The starting design was a 125-residue nanobody set against an 8-oxo-dGTP diphosphatase from Micromonosporaceae. Nothing here was measured; all structures and outcomes were computed.

Target sequence: MHVVVTGALVENGAVLLVHRRPTRRAYPDLWDLPGGHVEAGESELQALAREMREELGVHIVAESSSRLGDWHAGSGEDAVHVGVWQIGDWVGSPTNRAPDEHDDIAWVGISELSGLPLVHDDMAALVRSLREPDRLPRRDEARTAASPSGPEVHRCSPLRS

Starting nanobody: EVQLQASGGGFVQPGGSLRLSCAASGYAFRLTSMGWFRQAPGKEREFVSAISYKGGGTTYYADSVKGRFTISRDNSKNTVYLQMNSLRAEDTATYYCAPVVVTASGNVYPVSDYWGQGTQVTVSS

In silico complex, binder last:
């Protein structure tokens, strides 16, 4: 069984998604949360932080992260357990640093996720239920702003209060 | 929630033309590859055509429709189209649109079991 962690960077009513290359063996051409395998000796949160640096070039704020749930797929030796985390704050601007695995990244409004082909129904349910973290602890109170029902941001987002 | 509304079907003589439209609800349309499928009575649903969401929109066609059908999309209207020319009796079917995924080998699969209402195309001599 494989243990995987994925992170939802959530700001300004949107979530950052990655698009899996059509050449991928698992879930080709579907939208997914960024993430990867939990390595020996890592916690899920440690793996989350490492994968966000490696895939997107961002440094997550650990206290802004909370576990939303999980999903399971596959069987036998290919079974996977995927932890799903919400990330409220980070340093840096996300870029696609894993172009061999993903051919696109995009900020997608949470209210507009209906109909988007995502890798798994259980992850889709978690992602579609995301909302702007309007009371998430931040290093600076000036970071909060108006939030309809979910988030979209870069670190320089107008979502400040 | 996703809604898929196919229209533009009708009765046409062999050799005639029809243009199908499929309006999709949702912001996700611009990030979604779309396809057309058809089902004749007593037959399984089969792939007709697909268009990728990216760039200029790579197109895919079943061998039976290549050169006669053209798929296109208009992201500003959340709509995918199928221009059908040189229609034949064997093209008679209910036509459906759906979000799809496309593998590197060009295989096209529907994302879900939701098909919406189709539009009937009848080609009769």

Numbering is sequential along each chain and follows no antibody scheme. All three binding loops met the target. In CDR1, Leu31 lay against target Trp31 and hydrogen-bonded to it through the backbone. In CDR2, Tyr53 rested on target His19 and Trp31 and hydrogen-bonded to Asp104, while Lys54 formed a salt bridge with target Asp103. In CDR3, Val101 covered target Asp29 and Leu30, the backbones of Val102 and Ala104 bonded to target Asp29 and Pro22 respectively, and Val111 sat on target Pro117. Each trial altered the best nanobody so far, called the template.

## Trial 1: positions 27 and 104

With tyrosine 27 changed to arginine and alanine 104 to proline, the predicted interface became weaker. Tyr27 had only grazed target Glu112, whereas Ala104 had bonded to target Pro22 and touched Thr23. Proline lacks an amide hydrogen and restricts the backbone, which may have disturbed that arrangement, but the variant could not be placed reliably. The template was retained.

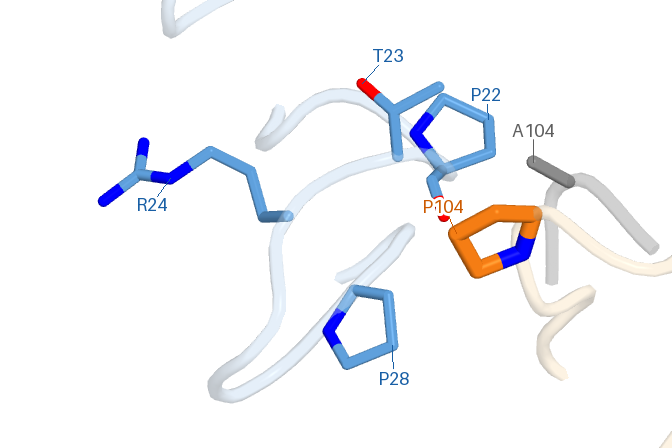
Alanine 104 to proline, overlaid on the earlier pose near target Pro22, Thr23, Arg24 and Pro28, with the old side chain gray, the new orange and the target blue. In every panel, a dashed line is a polar contact in that particular model; the text follows the consensus of the predictions, so the two can differ.

## Trial 2: positions 28 and 101

The variant carrying alanine 28 to threonine and valine 101 to serine was a stronger predicted binder than the template. Ala28 had scarcely reached target Glu112 and Leu116. In a shifted pose, Thr28 packed against both and hydrogen-bonded to the backbones of target Glu112 and Gly115, while Ser101 kept valine's partners. Threonine's hydroxyl and methyl groups plausibly suited this partly polar site, although neither substitution was tested alone. Both entered the template.

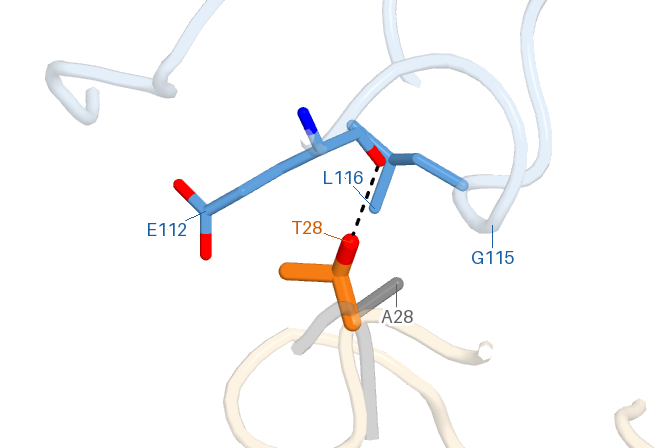
Alanine 28 to threonine beside target Glu112, Gly115 and Leu116.

## Trial 3: positions 102, 107 and 110

After valine 102 to leucine, asparagine 107 to serine and proline 110 to arginine, the modelled interface was about as stable as before. Leu102 kept the backbone bond to target Asp29, and position 107 remained unengaged. Arg110 reached target Leu30, Leu118 and Leu159, where proline had only brushed Cys156. However, the pose moved and binder Thr32 and Val111 left target Pro117, so gains and losses may have cancelled. The template stood.

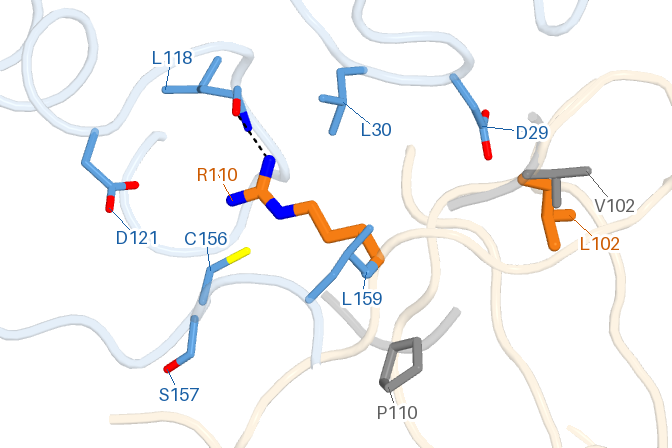
Proline 110 to arginine and valine 102 to leucine, with target Asp29, Leu30, Leu118 and Leu159.

## Trial 4: positions 31, 108 and 113

The computed verdict on leucine 31 to alanine, valine 108 to histidine and aspartate 113 to phenylalanine was greatly reduced binding. No dependable pose emerged, and the set was discarded. Of the replaced residues, only Leu31 had made steady contact, against target Trp31 and Leu116. Alanine was probably too short to cover that hydrophobic surface, though the CDR3 substitutions may also have contributed.

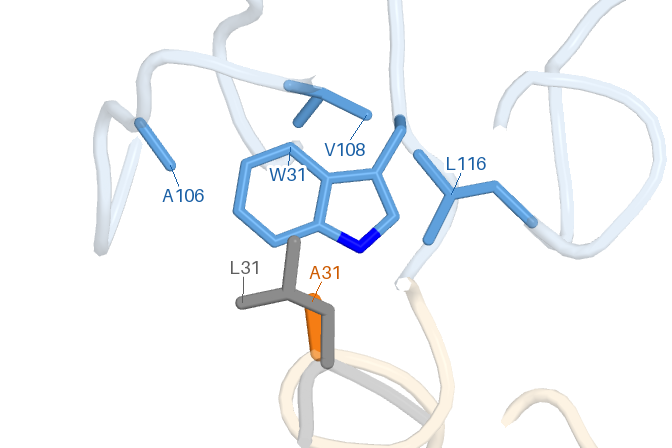
Leucine 31 to alanine among target Trp31, Ala106, Val108 and Leu116.

## Trial 5: positions 28, 106 and 108

With threonine 28 to tryptophan, glycine 106 to serine and valine 108 to leucine, predicted affinity was lower than the template's. Trp28 lay on target Gly115 and Leu116 in an altered pose but lacked threonine's hydrogen bonds, suggesting that bulk was a poor replacement for them. Neither CDR3 position held the target before or after. Nothing was carried forward.

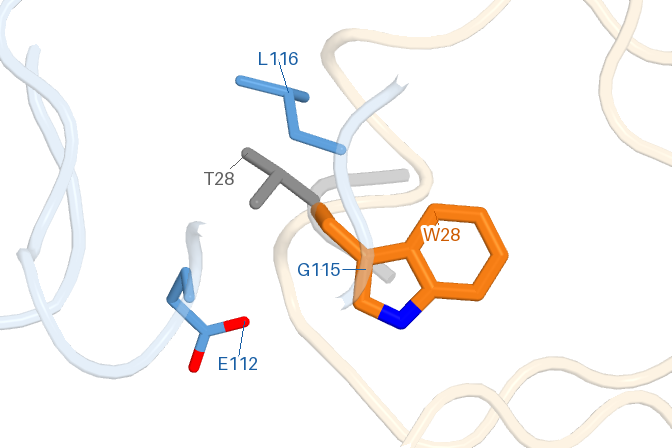
Threonine 28 to tryptophan beside target Glu112, Gly115 and Leu116.

## Trial 6: positions 54 and 101

Under lysine 54 to arginine and serine 101 to valine, the modelled interface became much weaker. In the template, Lys54 only skimmed target Asp103, whereas Arg54 formed a salt bridge with it. Val101, like serine, met target Asp29 and Leu30. The pose shifted, but these contacts did not explain the loss. The pair was dropped.

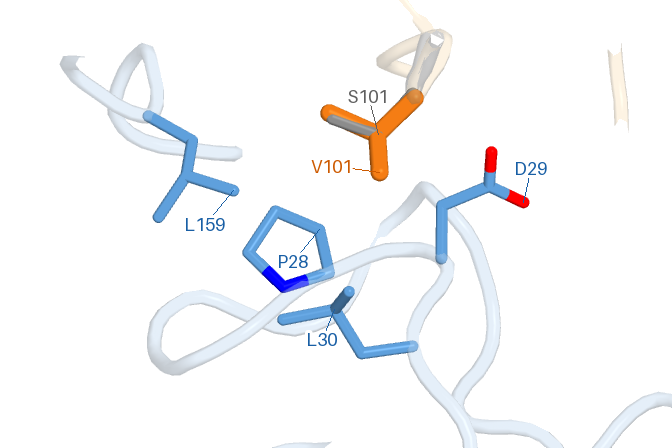
Serine 101 to valine near target Pro28, Asp29, Leu30 and Leu159.

## Trial 7: positions 101, 109 and 111

As a variant of the template, serine 101 to threonine with tyrosine 109 to arginine and valine 111 to alanine was a weaker predicted binder. Thr101 kept serine's contacts, and position 109 lost a marginal touch on target Cys156. In the shifted pose, Ala111 hardly reached target Pro117, so the loss of valine's nonpolar packing was a possible cause. The template remained.

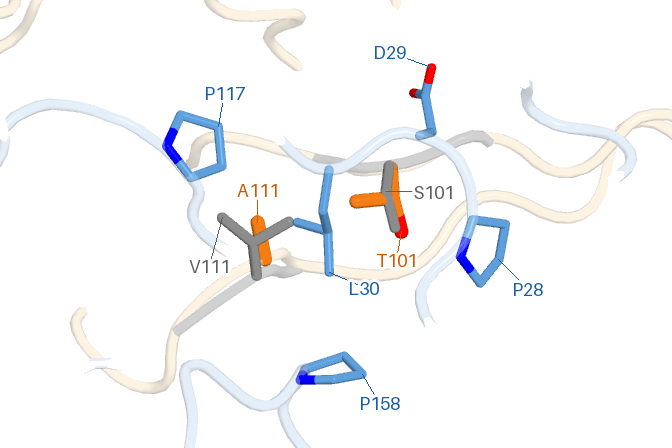
Valine 111 to alanine and serine 101 to threonine, with target Asp29, Leu30 and Pro117.

## Trial 8: positions 53, 54 and 106

The interface after tyrosine 53 to serine, lysine 54 to tyrosine and glycine 106 to tyrosine was predicted to be far less stable. Without a trustworthy pose, the cause could only be inferred. Serine could hardly replace an aromatic ring spanning target His19 and Trp31, and Tyr54 removed a positive charge near target Asp103. Gly106 had lacked a steady partner. All three were rejected.

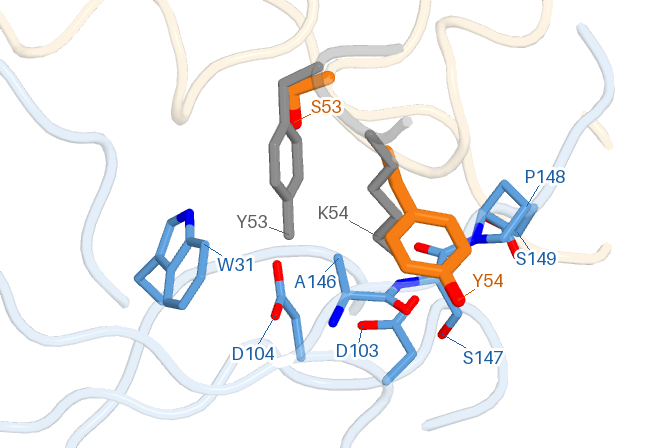
Lysine 54 to tyrosine and tyrosine 53 to serine, overlaid on the earlier pose near target Trp31, Asp103 and Asp104.

## Trial 9: positions 30, 32 and 102

For arginine 30 to asparagine, threonine 32 to asparagine and valine 102 to tryptophan, the verdict was sharply reduced predicted binding. In the template, Arg30 had formed a salt bridge with target Glu112, Thr32 had touched target Pro117, and Val102 had bonded to target Asp29. Lost charge or added bulk might have been responsible, but the variant's placement was uncertain. It was set aside.

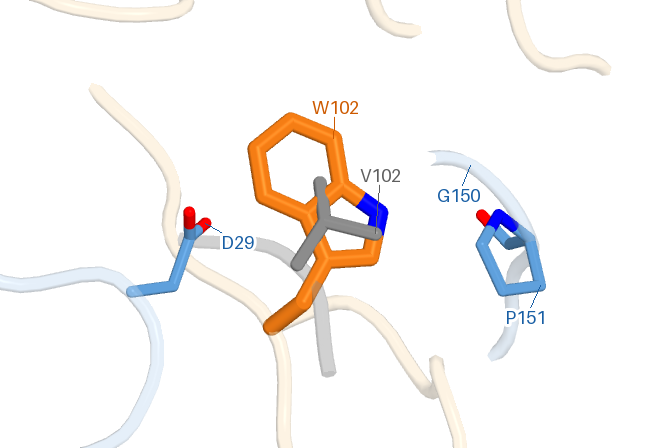
Valine 102 to tryptophan, overlaid on the earlier pose near target Asp29, Gly150 and Pro151.

## Trial 10: positions 54, 56 and 102

With lysine 54 to arginine, glycine 56 to serine and valine 102 to alanine, computed affinity was higher than the template's. The pose shifted, and Arg54 turned a glancing contact with target Asp103 into a salt bridge. Ser56 found no steady partner, and Ala102 preserved the backbone bond to target Asp29. Arginine's guanidinium suits a carboxylate, but it had also appeared in trial 6, so any benefit seemed to depend on context. This variant became the template.

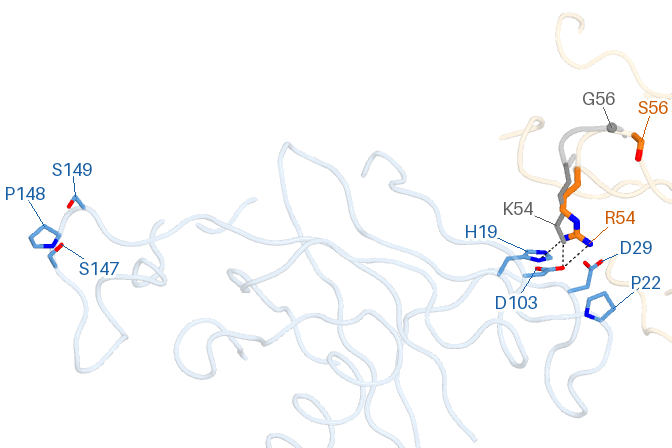
Lysine 54 to arginine and glycine 56 to serine, with target His19, Pro22, Asp29 and Asp103.

## Trial 11: positions 101, 107 and 111

Under serine 101 to valine, asparagine 107 to aspartate and valine 111 to proline, the predicted interface weakened. Val101 added target Pro117 to serine's contacts, Pro111 stayed on that same residue, and position 107 remained free. The pose moved, but no contact accounted for the decline. The template was kept.

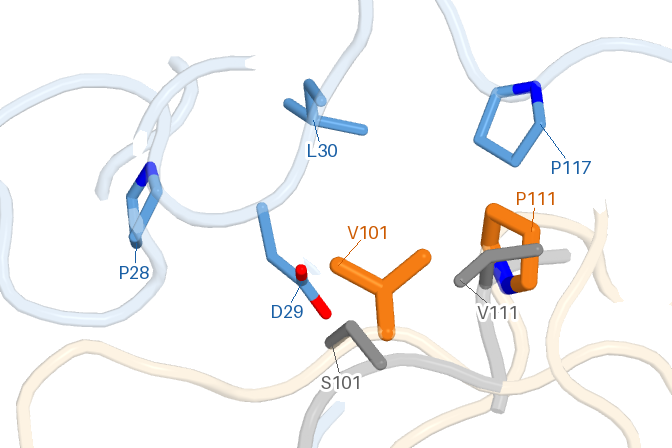
Serine 101 to valine and valine 111 to proline near target Pro28, Asp29, Leu30 and Pro117.

## Trial 12: positions 32 and 101

The variant with threonine 32 to valine and serine 101 to valine was expected to bind more weakly than the template. Val32 drew back from target Pro117, and Val101 lost target Leu30. Binder Thr28 also left target Leu116, and Arg30 lost its salt bridge to target Glu112, suggesting a loosened CDR1. The pair was not adopted.

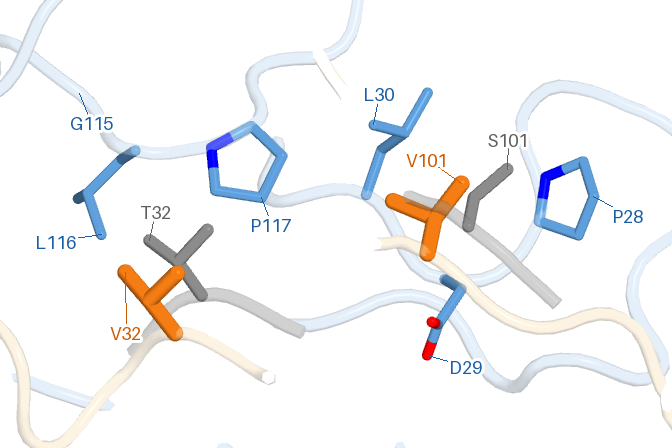
Serine 101 to valine and threonine 32 to valine, with target Asp29, Leu30, Leu116 and Pro117.

## Trial 13: positions 101 and 111

After serine 101 to valine and valine 111 to proline, the modelled interface was much less stable. Val101 exchanged target Leu30 for Pro117, which Pro111 also touched. CDR1 gained some packing but lost its backbone bond to target Gly115, its salt bridge to Glu112 and the contact between Leu31 and target Leu116. These indirect losses may have dominated, and the template stood.

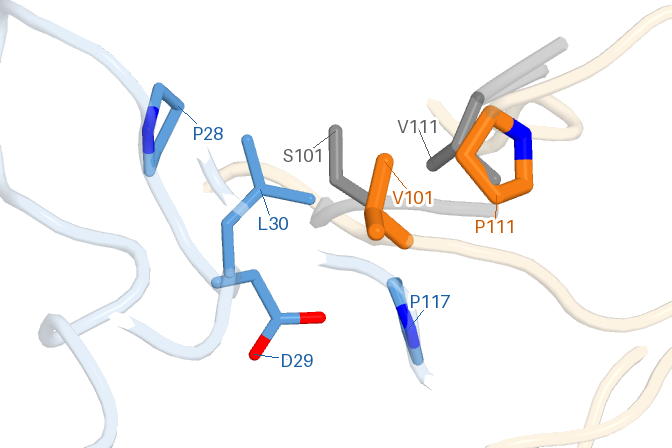
Serine 101 to valine and valine 111 to proline beside target Asp29, Leu30 and Pro117.

## Trial 14: positions 32, 101 and 107

The computed verdict on threonine 32 to valine, serine 101 to valine and asparagine 107 to aspartate was reduced binding. Both valines kept their predecessors' partners, and Asp107 had none. Binder Thr28, however, lost its bond to target Gly115 and its packing against Leu116, which possibly explained the result. The template was unchanged.

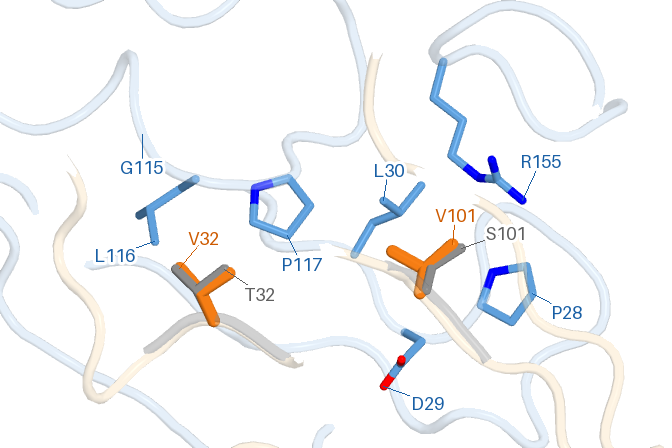
Serine 101 to valine and threonine 32 to valine near target Asp29, Leu30, Gly115, Leu116 and Pro117.

## Trial 15: positions 105 and 111

With serine 105 to glycine and valine 111 to proline, predicted affinity fell far below the template's. Position 105 stayed unengaged and position 111 stayed on target Pro117, so the contacts offered no explanation. Glycine and proline both alter backbone flexibility and may have affected the shape of CDR3. The variant was discarded.

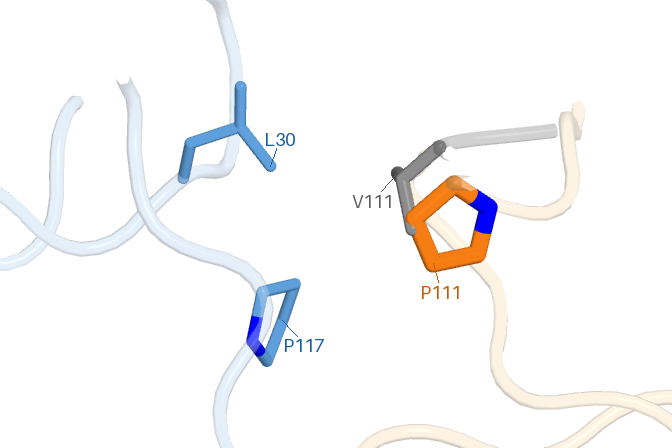
Valine 111 to proline beside target Leu30 and Pro117.

## Trial 16: positions 32, 101 and 111

Under threonine 32 to valine, serine 101 to valine and valine 111 to proline, the predicted interface became stronger. Position 32 moved from target Pro117 to Leu116, while Val101 joined Pro111 on target Pro117 and kept Asp29 and Leu30. Binder Tyr27 and Ala102 gained packing, although Arg30 lost its salt bridge and Ala104 released target Pro22 and Thr23. Because pairs from this set had fared worse in trials 12 and 13, the three nonpolar residues probably fitted the hydrophobic patch cooperatively. All were retained.

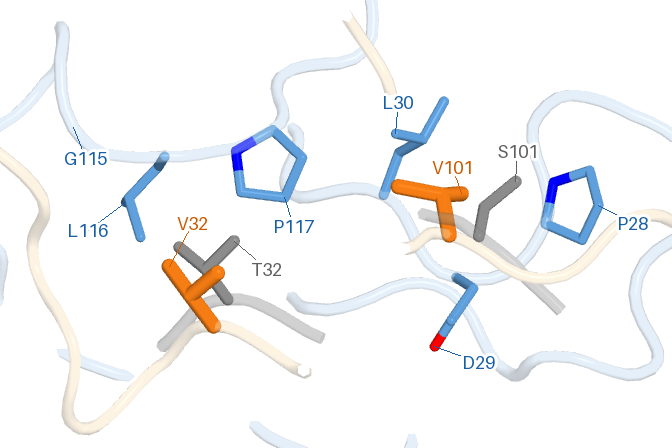
Serine 101 to valine and threonine 32 to valine among target Asp29, Leu30, Leu116 and Pro117.

## The resulting design

The design from trial 16 was the best overall, with a confidently modelled interface and far better predicted binding than the start. It differed by Thr28, Val32, Arg54, Ser56, Ala102 and Pro111, with position 101 restored to valine.

Final nanobody: EVQLQASGGGFVQPGGSLRLSCAASGYTFRLVSMGWFRQAPGKEREFVSAISYRGSGTTYYADSVKGRFTISRDNSKNTVYLQMNSLRAEDTATYYCAPVVATASGNVYPPSDYWGQGTQVTVSS

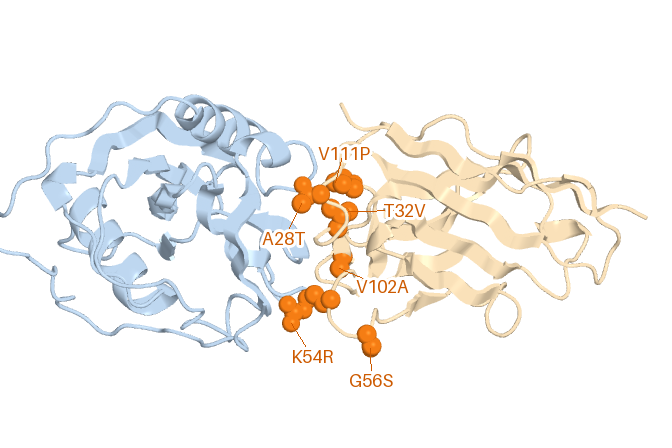
The whole final complex, with the target pale blue, the binder pale orange and side chains that differ from the start as orange spheres.

The predictions favored a hydrophobic centre flanked by polar contacts. In CDR1, this meant a small hydrogen-bonding residue at 28 against the backbone of target Glu112 and Gly115, and leucine at 31 against target Trp31 and Leu116. In CDR2, it meant an aromatic residue at 53 over target His19 and Trp31, and a positive charge at 54 beside target Asp103 and Asp104. Binder Val32, Val101 and Pro111 were favored as a set around target Leu30, Leu116 and Pro117. Position 102 bonded through its backbone, and alanine sufficed there.

The predictions disfavored variants with tryptophan at binder positions 28 or 102, with alanine at 31 or 111, with serine at 53, or with only part of the nonpolar set added. Since every trial combined substitutions, these preferences applied most securely to the combinations in which they appeared.